The target was glutamate decarboxylase from Clostridia, possibly a single domain of it.

Target sequence: MWTVIYIASDKETALKVEEAIRSEGFLVATREVMKSKRHGCYIEVIVPESEAQEAQNVILEKNL

Starting nanobody, numbered sequentially like the target: DVQLVESGGGSVQAGGSLRLSCAASGRPVSDMEMAWFRQAPGKEREFVVAIDSSGTKTSYADSVKGRFTISVDNAKDTVYLQMNSLKPEDTAVYYCAALARRRDTGLHTEYWGLGTQVTVSS

This is the structural model for those sequences.
Amino acid sequence: MWTVIYIASDKETALKVEEAIRSEGFLVATREVMKSKRHGCYIEVIVPESEAQEAQNVILEKNL
Amino acid sequence: DVQLVESGGGSVQAGGSLRLSCAASGRPVSDMEMAWFRQAPGKEREFVVAIDSSGTKTSYADSVKGRFTISVDNAKDTVYLQMNSLKPEDTAVYYCAALARRRDTGLHTEYWGLGTQVTVSS
Repeated sequence: MWTVIYIASDKETALKVEEAIRSEGFLVATREVMKSKRHGCYIEVIVPESEAQEAQNVILEKNL
Repeated sequence: DVQLVESGGGSVQAGGSLRLSCAASGRPVSDMEMAWFRQAPGKEREFVVAIDSSGTKTSYADSVKGRFTISVDNAKDTVYLQMNSLKPEDTAVYYCAALARRRDTGLHTEYWGLGTQVTVSS
């Protein structure tokens, strides 16, 4: 499966994180997950498992 | 929408080679991130390799580096997995996967093929 490295409550934040990860040369994508009709949706930022640790480091370094 | 069809699976002796194909329809392969996953009996599905939509950035699982190669034929909308130096532990169902951006949201939708069996005997 794809590895989740970040969870955002809104699209703008998710796409900002995705762009930051992509700019460092990683394969990255975003997917919307329906939590429930009552609780709405959230967005997962996902990468290949082989890149997960380095991608997480980028998030920390950029204070995302 | 997007459909993915794998082919090229089969049985081979250890040390042999196979080439898997994944034919995509509904969206050009050049518009999607493409990947191969595999699942051995009793195990979770594991990542094998991915390639970005431009065809230039790849990421391989450590267990297949140097032995497996992903490639893309954009004219045929087909992704390939060349598997060399096969080992019994490579025995699994191999799945093609794609991530395609939705035009309305900019977020990706995940698509999966039905898989193709690869069996490597010692």

Every structure and effect on binding described here came from computation, not experiment.

The first candidate had alanine in place of Asp52, arginine in place of Leu99 and leucine in place of Thr105. Asp52 had rested on target Leu27, Leu99 on target Trp2 and Ile46, and Thr105 had grazed target Lys11. Its affinity was estimated to be far below that of the parent, the best design so far. No reliable pose emerged. Burying arginine in a hydrophobic patch may have been costly, though no swap was isolated.

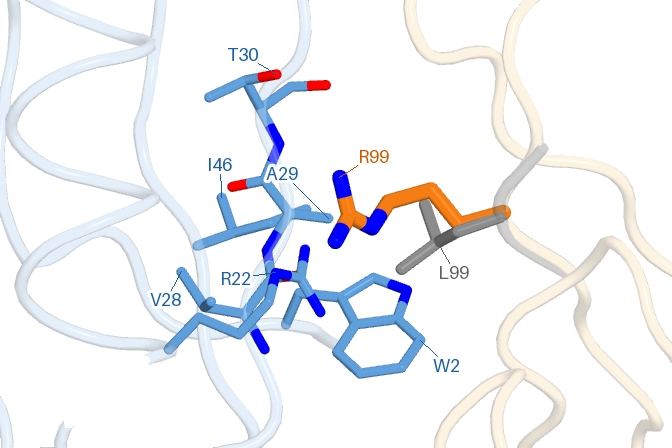
Arginine in place of Leu99, overlaid on the parent's pose near target Trp2 and Ile46, with the old side chain gray, the new one orange and target residues blue. In every panel, a dashed line is a polar contact in that particular model; the text counts only contacts that most of the models share.

Next came serine in place of Glu33, methionine in place of Ser59 and leucine in place of Gly106. Glu33 had formed a salt bridge with target Arg22, Ser59 had hydrogen-bonded to target Ser50 beside Pro48 and Glu51, and Gly106 had brushed target Leu15 and Thr30. Introducing these swaps was predicted to lower binding sharply. The complex could not be modelled with confidence, leaving lost polar bonds and added bulk as possible causes.

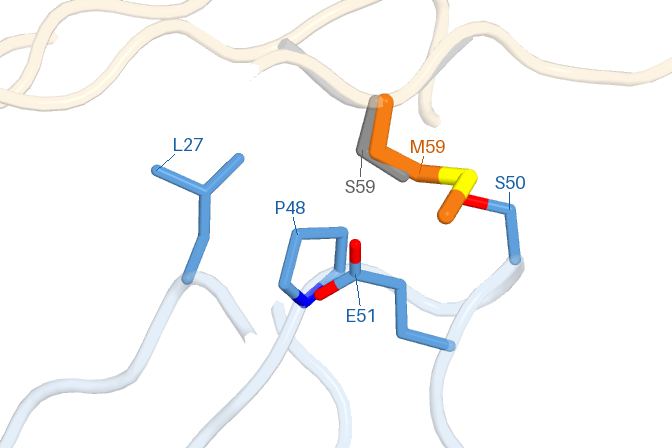
Methionine in place of Ser59, overlaid on the parent's pose near target Pro48, Ser50 and Glu51.

Arginine in place of Leu107 altered a CDR3 residue nestled among target Lys11, Leu15, Thr30, Glu32 and Ile43. This sequence was predicted to bind far more loosely. It had no dependable pose, suggesting that this partly hydrophobic site tolerated a positive charge poorly, despite the nearby glutamate.

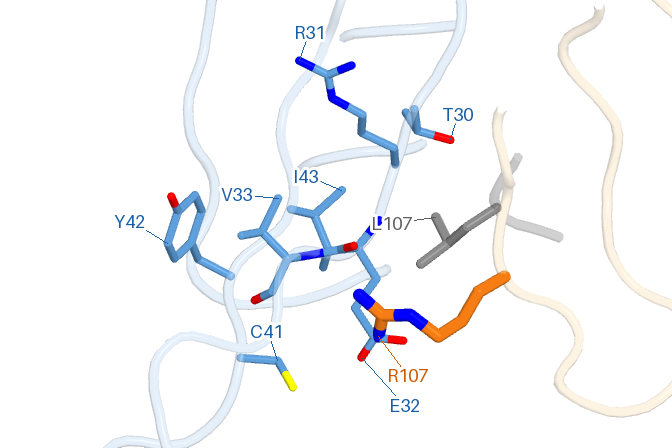
Arginine in place of Leu107, overlaid on the parent's pose near target Thr30, Glu32 and Ile43.

Arginine in place of Ser59 removed the CDR2 hydroxyl bonded to target Ser50. The variant's affinity was estimated to be lower than the parent's. Arg59 formed salt bridges with target Glu51 and Glu54, but binder Glu33 lost target Arg22, and binder Ala35 and Ala50 left target Trp2. Accommodating the long side chain apparently shifted the binder at a net cost.

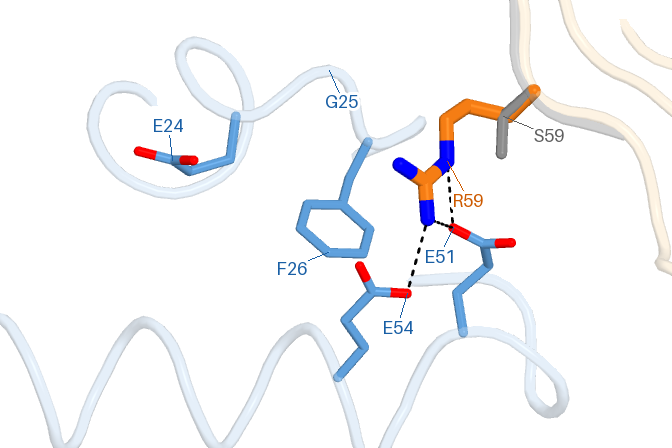
Arginine in place of Ser59 near target Glu51 and Glu54, with the parent overlaid on the new pose.

Another candidate combined glutamine in place of Glu33, arginine in place of Lys57 and glutamate in place of Arg103. Glu33 had paired with target Arg22, Lys57 had lain against target Gly25, and Arg103 had no lasting partner. Introducing the three was predicted to raise binding, and this became the parent. Gln33 hydrogen-bonded to the backbone of target Val28, Arg57 bonded to that of target Gly25 while resting on Leu27, and Glu103 stayed free. The backbone bonds may have outweighed the lost salt bridge, but credit could not be divided.

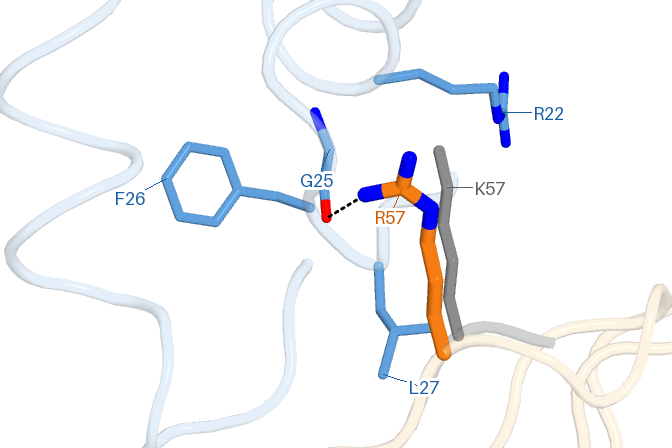
Arginine in place of Lys57 near target Gly25, Phe26 and Leu27.

Serine in place of Asp104 changed a CDR3 residue with no steady hold on the target. The sequence bound about as tightly in the model, and the parent was kept. Ser104 likewise found no partner, which probably explained the indifference, although binder Leu107 slipped off target Leu15.

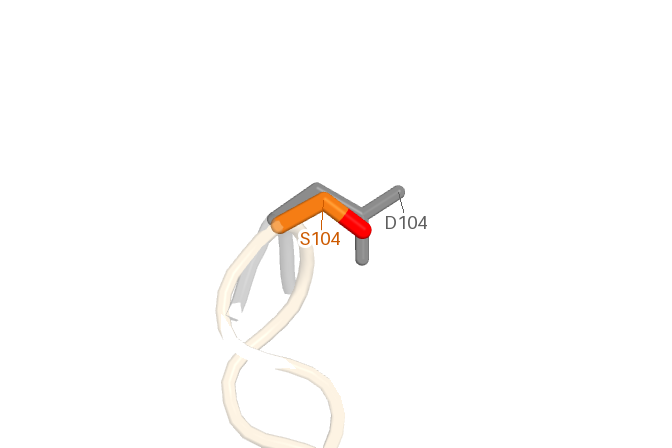
Serine in place of Asp104, with no target residue close enough to draw.

Glycine in place of Thr105 altered a residue joined to target Lys11 by a backbone hydrogen bond. Affinity was estimated to be lower than the parent's. Gly105 lost that contact, perhaps because glycine loosened the loop. Gains elsewhere did not compensate: binder Arg102 and Leu107 engaged target Glu32, and binder His108 bonded further to target Thr30.

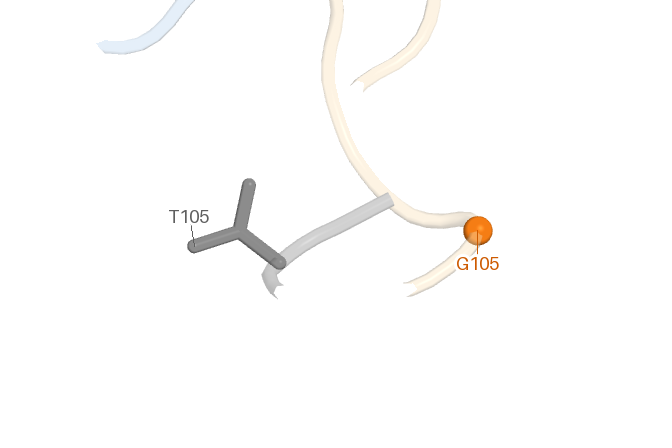
Glycine in place of Thr105, with the parent overlaid on the new pose and no target residue close enough to draw.

Serine in place of Arg102 shortened a CDR3 side chain that had only skimmed target Glu32. Introducing it was predicted to raise binding, and the candidate became the parent. Ser102 made no steady contact, and binder Gln33 lost its bond to target Val28. Binder Leu107 settled against target Glu32 and binder His108 bonded further to target Thr30, but both gains had also accompanied Gly105, so contacts alone did not explain the result.

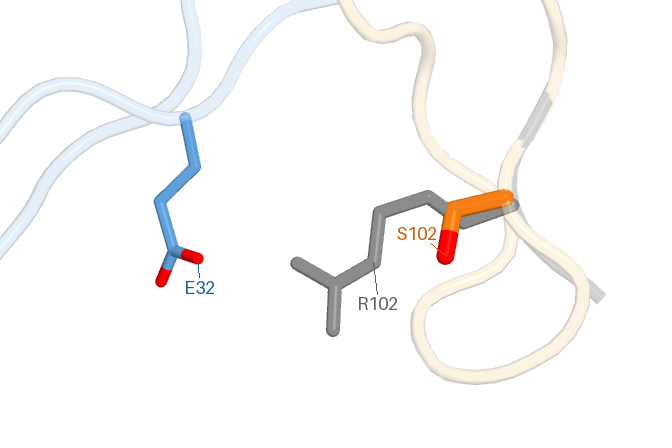
Serine in place of Arg102 near target Glu32.

Methionine in place of Gln33, tyrosine in place of Arg101 and asparagine in place of His108 came together. Gln33 had rested on target Leu27, Arg101 had paired with target Glu18 near Arg22, and His108 had lain on target Ala29 while bonding to Thr30. The sequence was predicted to bind far more loosely. Met33 added contacts with target Trp2 and Val28, and Asn108 kept the bonds to the Thr30 backbone. However, Tyr101 found no partner, and binder Arg57 lost its links to target Gly25's backbone, Leu27 and Glu51. The lost salt bridges plausibly contributed.

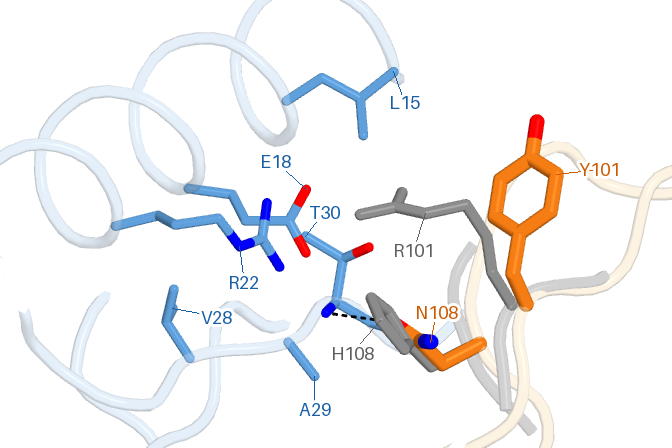
Asparagine in place of His108 and tyrosine in place of Arg101 near target Glu18, Arg22, Ala29 and Thr30.

Threonine in place of Ser59 added a methyl group to the residue bonded to target Ser50 and touching Glu51. Affinity was estimated to be far below the parent's. The hydrogen bond moved to target Glu51, and binder Ala97 and Trp112 came off target Trp2. As with arginine, a larger residue here seemed to disturb the fit well beyond its own neighbourhood.

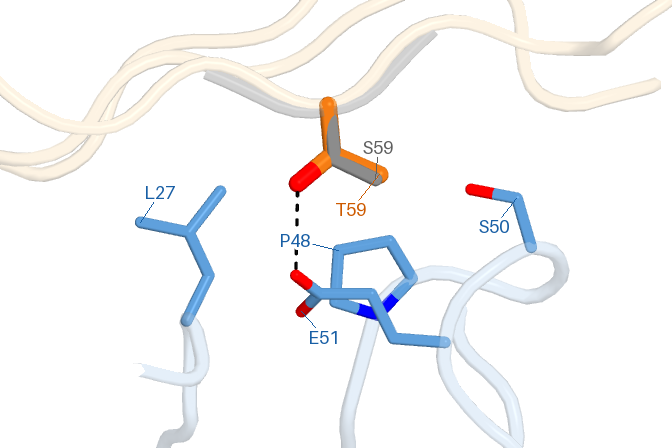
Threonine in place of Ser59 near target Pro48, Ser50 and Glu51.

Methionine in place of Leu99 changed a CDR3 residue wedged against target Trp2, Ala29 and Ile46. Introducing it was predicted to lower binding greatly. Met99 no longer met Ile46, and binder Ala97 and Glu110 stopped packing against target Trp2, though Glu110 gained a hydrogen bond to it. Leucine's branched shape probably mattered as well as its hydrophobicity.

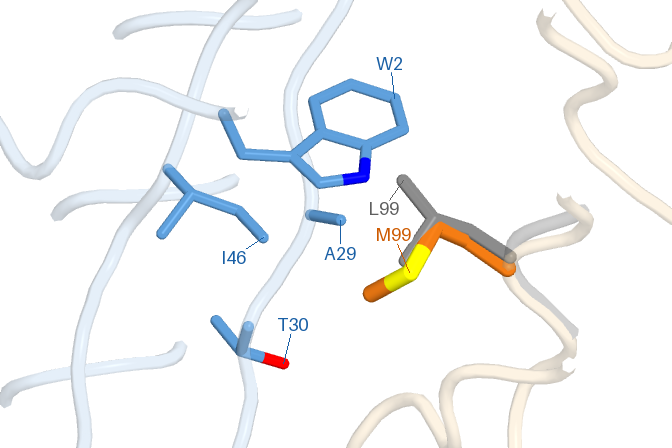
Methionine in place of Leu99 near target Trp2, Ala29 and Ile46.

Glutamate in place of Gln33, lysine in place of Arg57 and arginine in place of Glu103 restored the starting residues while retaining Ser102. Gln33 had touched target Leu27, Arg57 had held target Gly25, Leu27 and Glu51, and Glu103 had been free. The sequence was predicted to bind far more loosely. Glu33 only grazed target Arg22 and Leu27, Lys57 kept just the Glu51 salt bridge, and Arg103 found no partner. This supported the earlier trio as a group, perhaps partly because arginine's broad tip could both pack and hydrogen-bond at position 57.

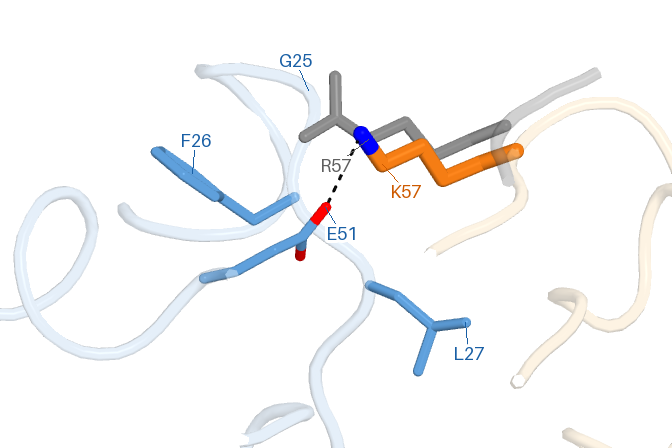
Lysine in place of Arg57 near target Gly25, Leu27 and Glu51.

Alanine in place of Leu107 trimmed the side chain lying on target Thr30, Glu32 and Ile43. Affinity was estimated to be lower than the parent's. Ala107 touched target Thr30 and Arg31 but missed Glu32 and Ile43, so a methyl group probably left the site underfilled.

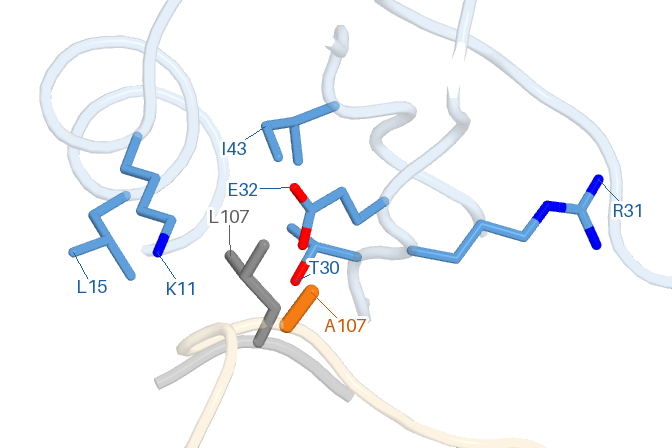
Alanine in place of Leu107 near target Thr30, Arg31, Glu32 and Ile43.

Aspartate in place of Glu110 shortened a CDR3 residue that leaned on target Trp2 and Arg31 and formed a salt bridge with the latter. Introducing it was predicted to lower binding. The bridge survived, but the packing did not, and binder Ala97 and Trp112 also left target Trp2. Glutamate's extra methylene seemed to supply something that charge alone could not.

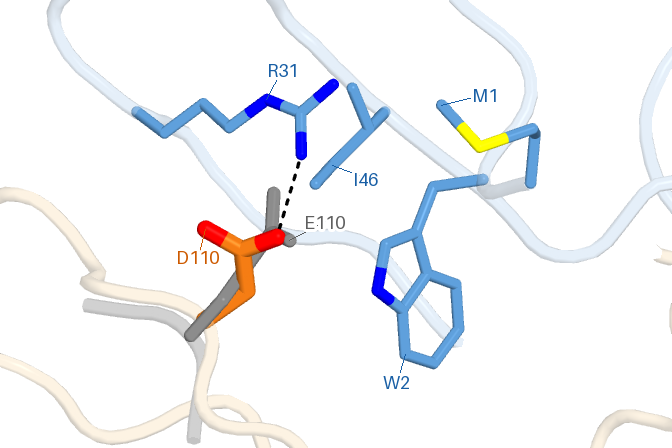
Aspartate in place of Glu110 near target Trp2 and Arg31.

One candidate had alanine in place of Gly106, glycine in place of Leu107 and leucine in place of His108. Gly106 had brushed target Leu15 and Thr30, Leu107 had covered target Thr30, Glu32 and Ile43, and His108 had held target Ala29 and Thr30. The sequence was predicted to bind far more loosely. No credible pose was found, possibly because this CDR3 stretch lost hydrophobic bulk and a polar side chain at once.

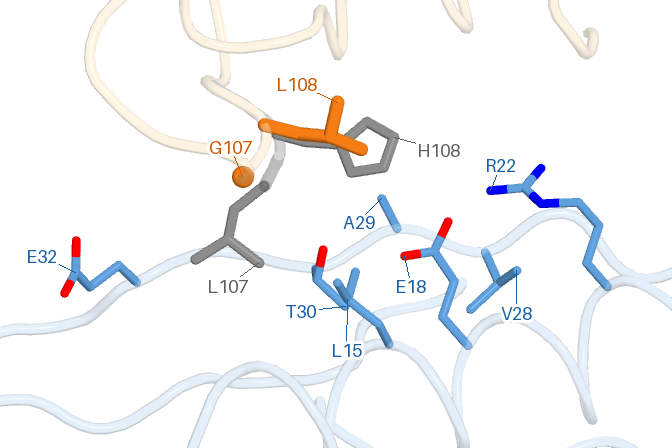
Leucine in place of His108 and glycine in place of Leu107, overlaid on the parent's pose near target Ala29, Thr30 and Glu32.

Arginine in place of His108 then changed, on its own, the residue that lay on target Ala29 and bonded to Thr30, partly backbone to backbone. Affinity was estimated to be far below the parent's. The binder could not be placed reliably. A long cation may have fitted poorly along this strand, close to target Arg22.

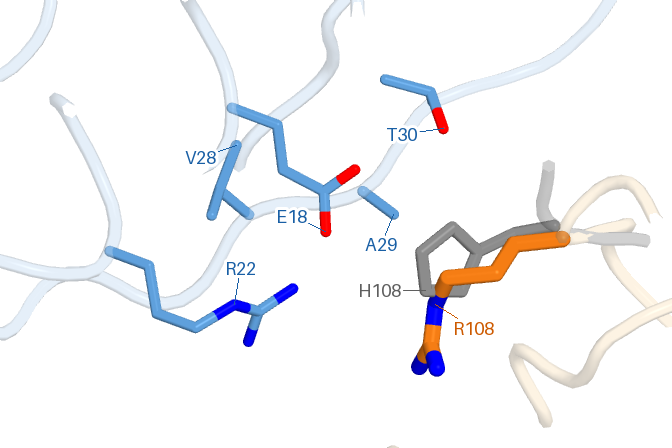
Arginine in place of His108, overlaid on the parent's pose near target Arg22, Ala29 and Thr30.

Tyrosine in place of Leu107 put a ring where leucine had met target Thr30, Glu32 and Ile43. Introducing it was predicted to leave binding roughly intact, and the parent stayed. Tyr107 kept those partners and reached target Lys11, while binder His108 lost a hydrogen bond to target Thr30. The site apparently had room for a larger uncharged residue, without rewarding it.

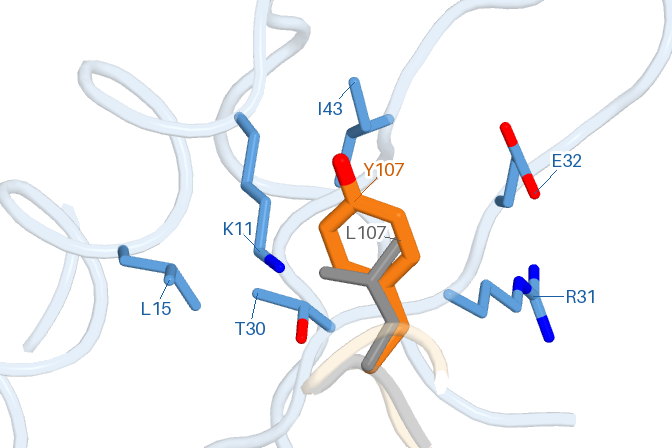
Tyrosine in place of Leu107 near target Lys11, Thr30, Glu32 and Ile43.

Glycine in place of Ala35 came with glutamine in place of Thr105 and threonine in place of Leu107. Ala35 had grazed target Trp2, Thr105 had its backbone bond with target Lys11, and Leu107 had its seat on target Thr30, Glu32 and Ile43. The sequence was predicted to bind more loosely. Gly35 made no steady contact, Gln105 merely brushed target Leu15, and Thr107 kept Thr30 and Ile43 but traded Glu32 for Arg31. These losses may together have outweighed a new salt bridge between binder Asp104 and target Lys11.

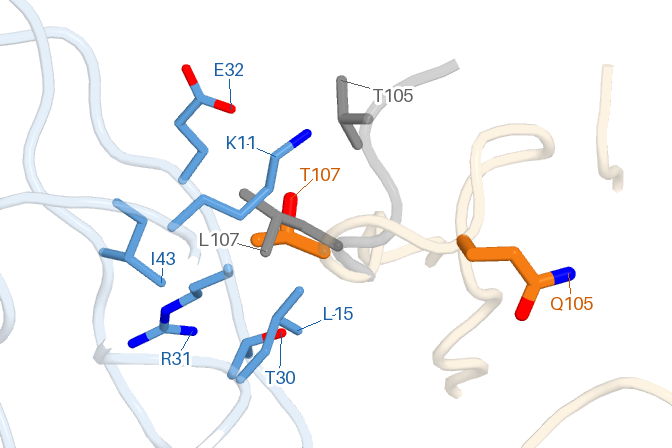
Threonine in place of Leu107 and glutamine in place of Thr105 near target Lys11, Leu15, Thr30 and Ile43.

Aspartate in place of Gln33, glycine in place of Thr105 and tyrosine in place of His108 changed residues that had engaged target Leu27, Lys11, and Ala29 with Thr30, respectively. Affinity was estimated to be far below the parent's. No trustworthy pose emerged. Gly105 had already been unfavorable alone, and tyrosine may have crowded the target's strand, but their shares were unknown.

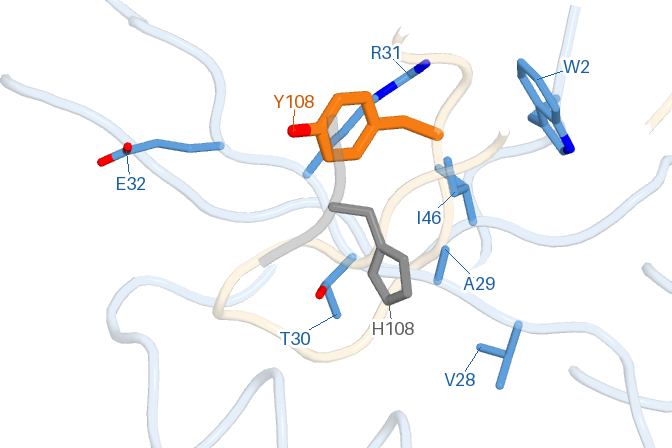
Tyrosine in place of His108, overlaid on the parent's pose near target Ala29, Thr30 and Arg31.

The best design overall carried Gln33, Arg57, Ser102 and Glu103. It was predicted to bind far better than the starting nanobody, with moderate confidence in its modelled interface.

Final sequence: DVQLVESGGGSVQAGGSLRLSCAASGRPVSDMQMAWFRQAPGKEREFVVAIDSSGTRTSYADSVKGRFTISVDNAKDTVYLQMNSLKPEDTAVYYCAALARSEDTGLHTEYWGLGTQVTVSS

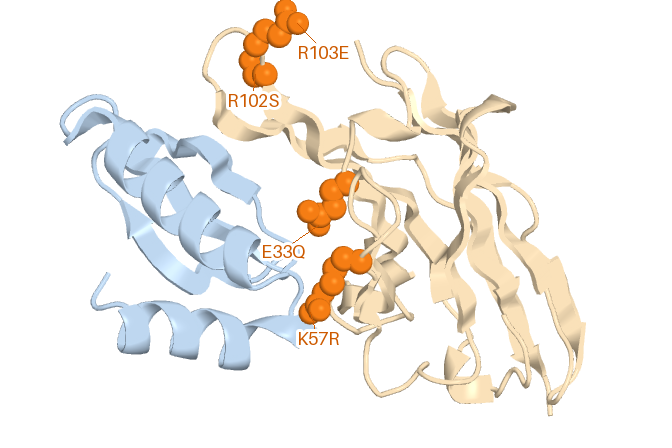
The whole final complex, with the target pale blue, the binder pale orange and side chains differing from the start as orange spheres.

For this target, the predictions favored a binder that enclosed the target's Trp2 and paired with its strand at Thr30. Binder Phe37, Ala97, Leu99, Glu110 and Trp112 surrounded Trp2, with branched leucine preferred at 99 and glutamate at 110, long enough to pack while pairing with target Arg31. Along the strand, they favored histidine at binder position 108 and a sizeable, largely hydrophobic residue at 107, either leucine or tyrosine. Binder Thr105 and Arg101 added polar links to target Lys11 and Glu18, though Arg101 was never tested alone.

In CDR2, the predictions favored a small serine at 59, bonded to target Ser50. Arg57, spanning target Gly25, Leu27 and Glu51, was favored as a set with binder Gln33 and Glu103. Serine was preferred to arginine at 102 despite making no steady contact. The swaps to avoid were arginine at 107 or 108, larger residues at 59, methionine at 99, glycine at 105, and shorter side chains at 107 or 110. A new salt bridge did not ensure better predicted binding when existing contacts were lost.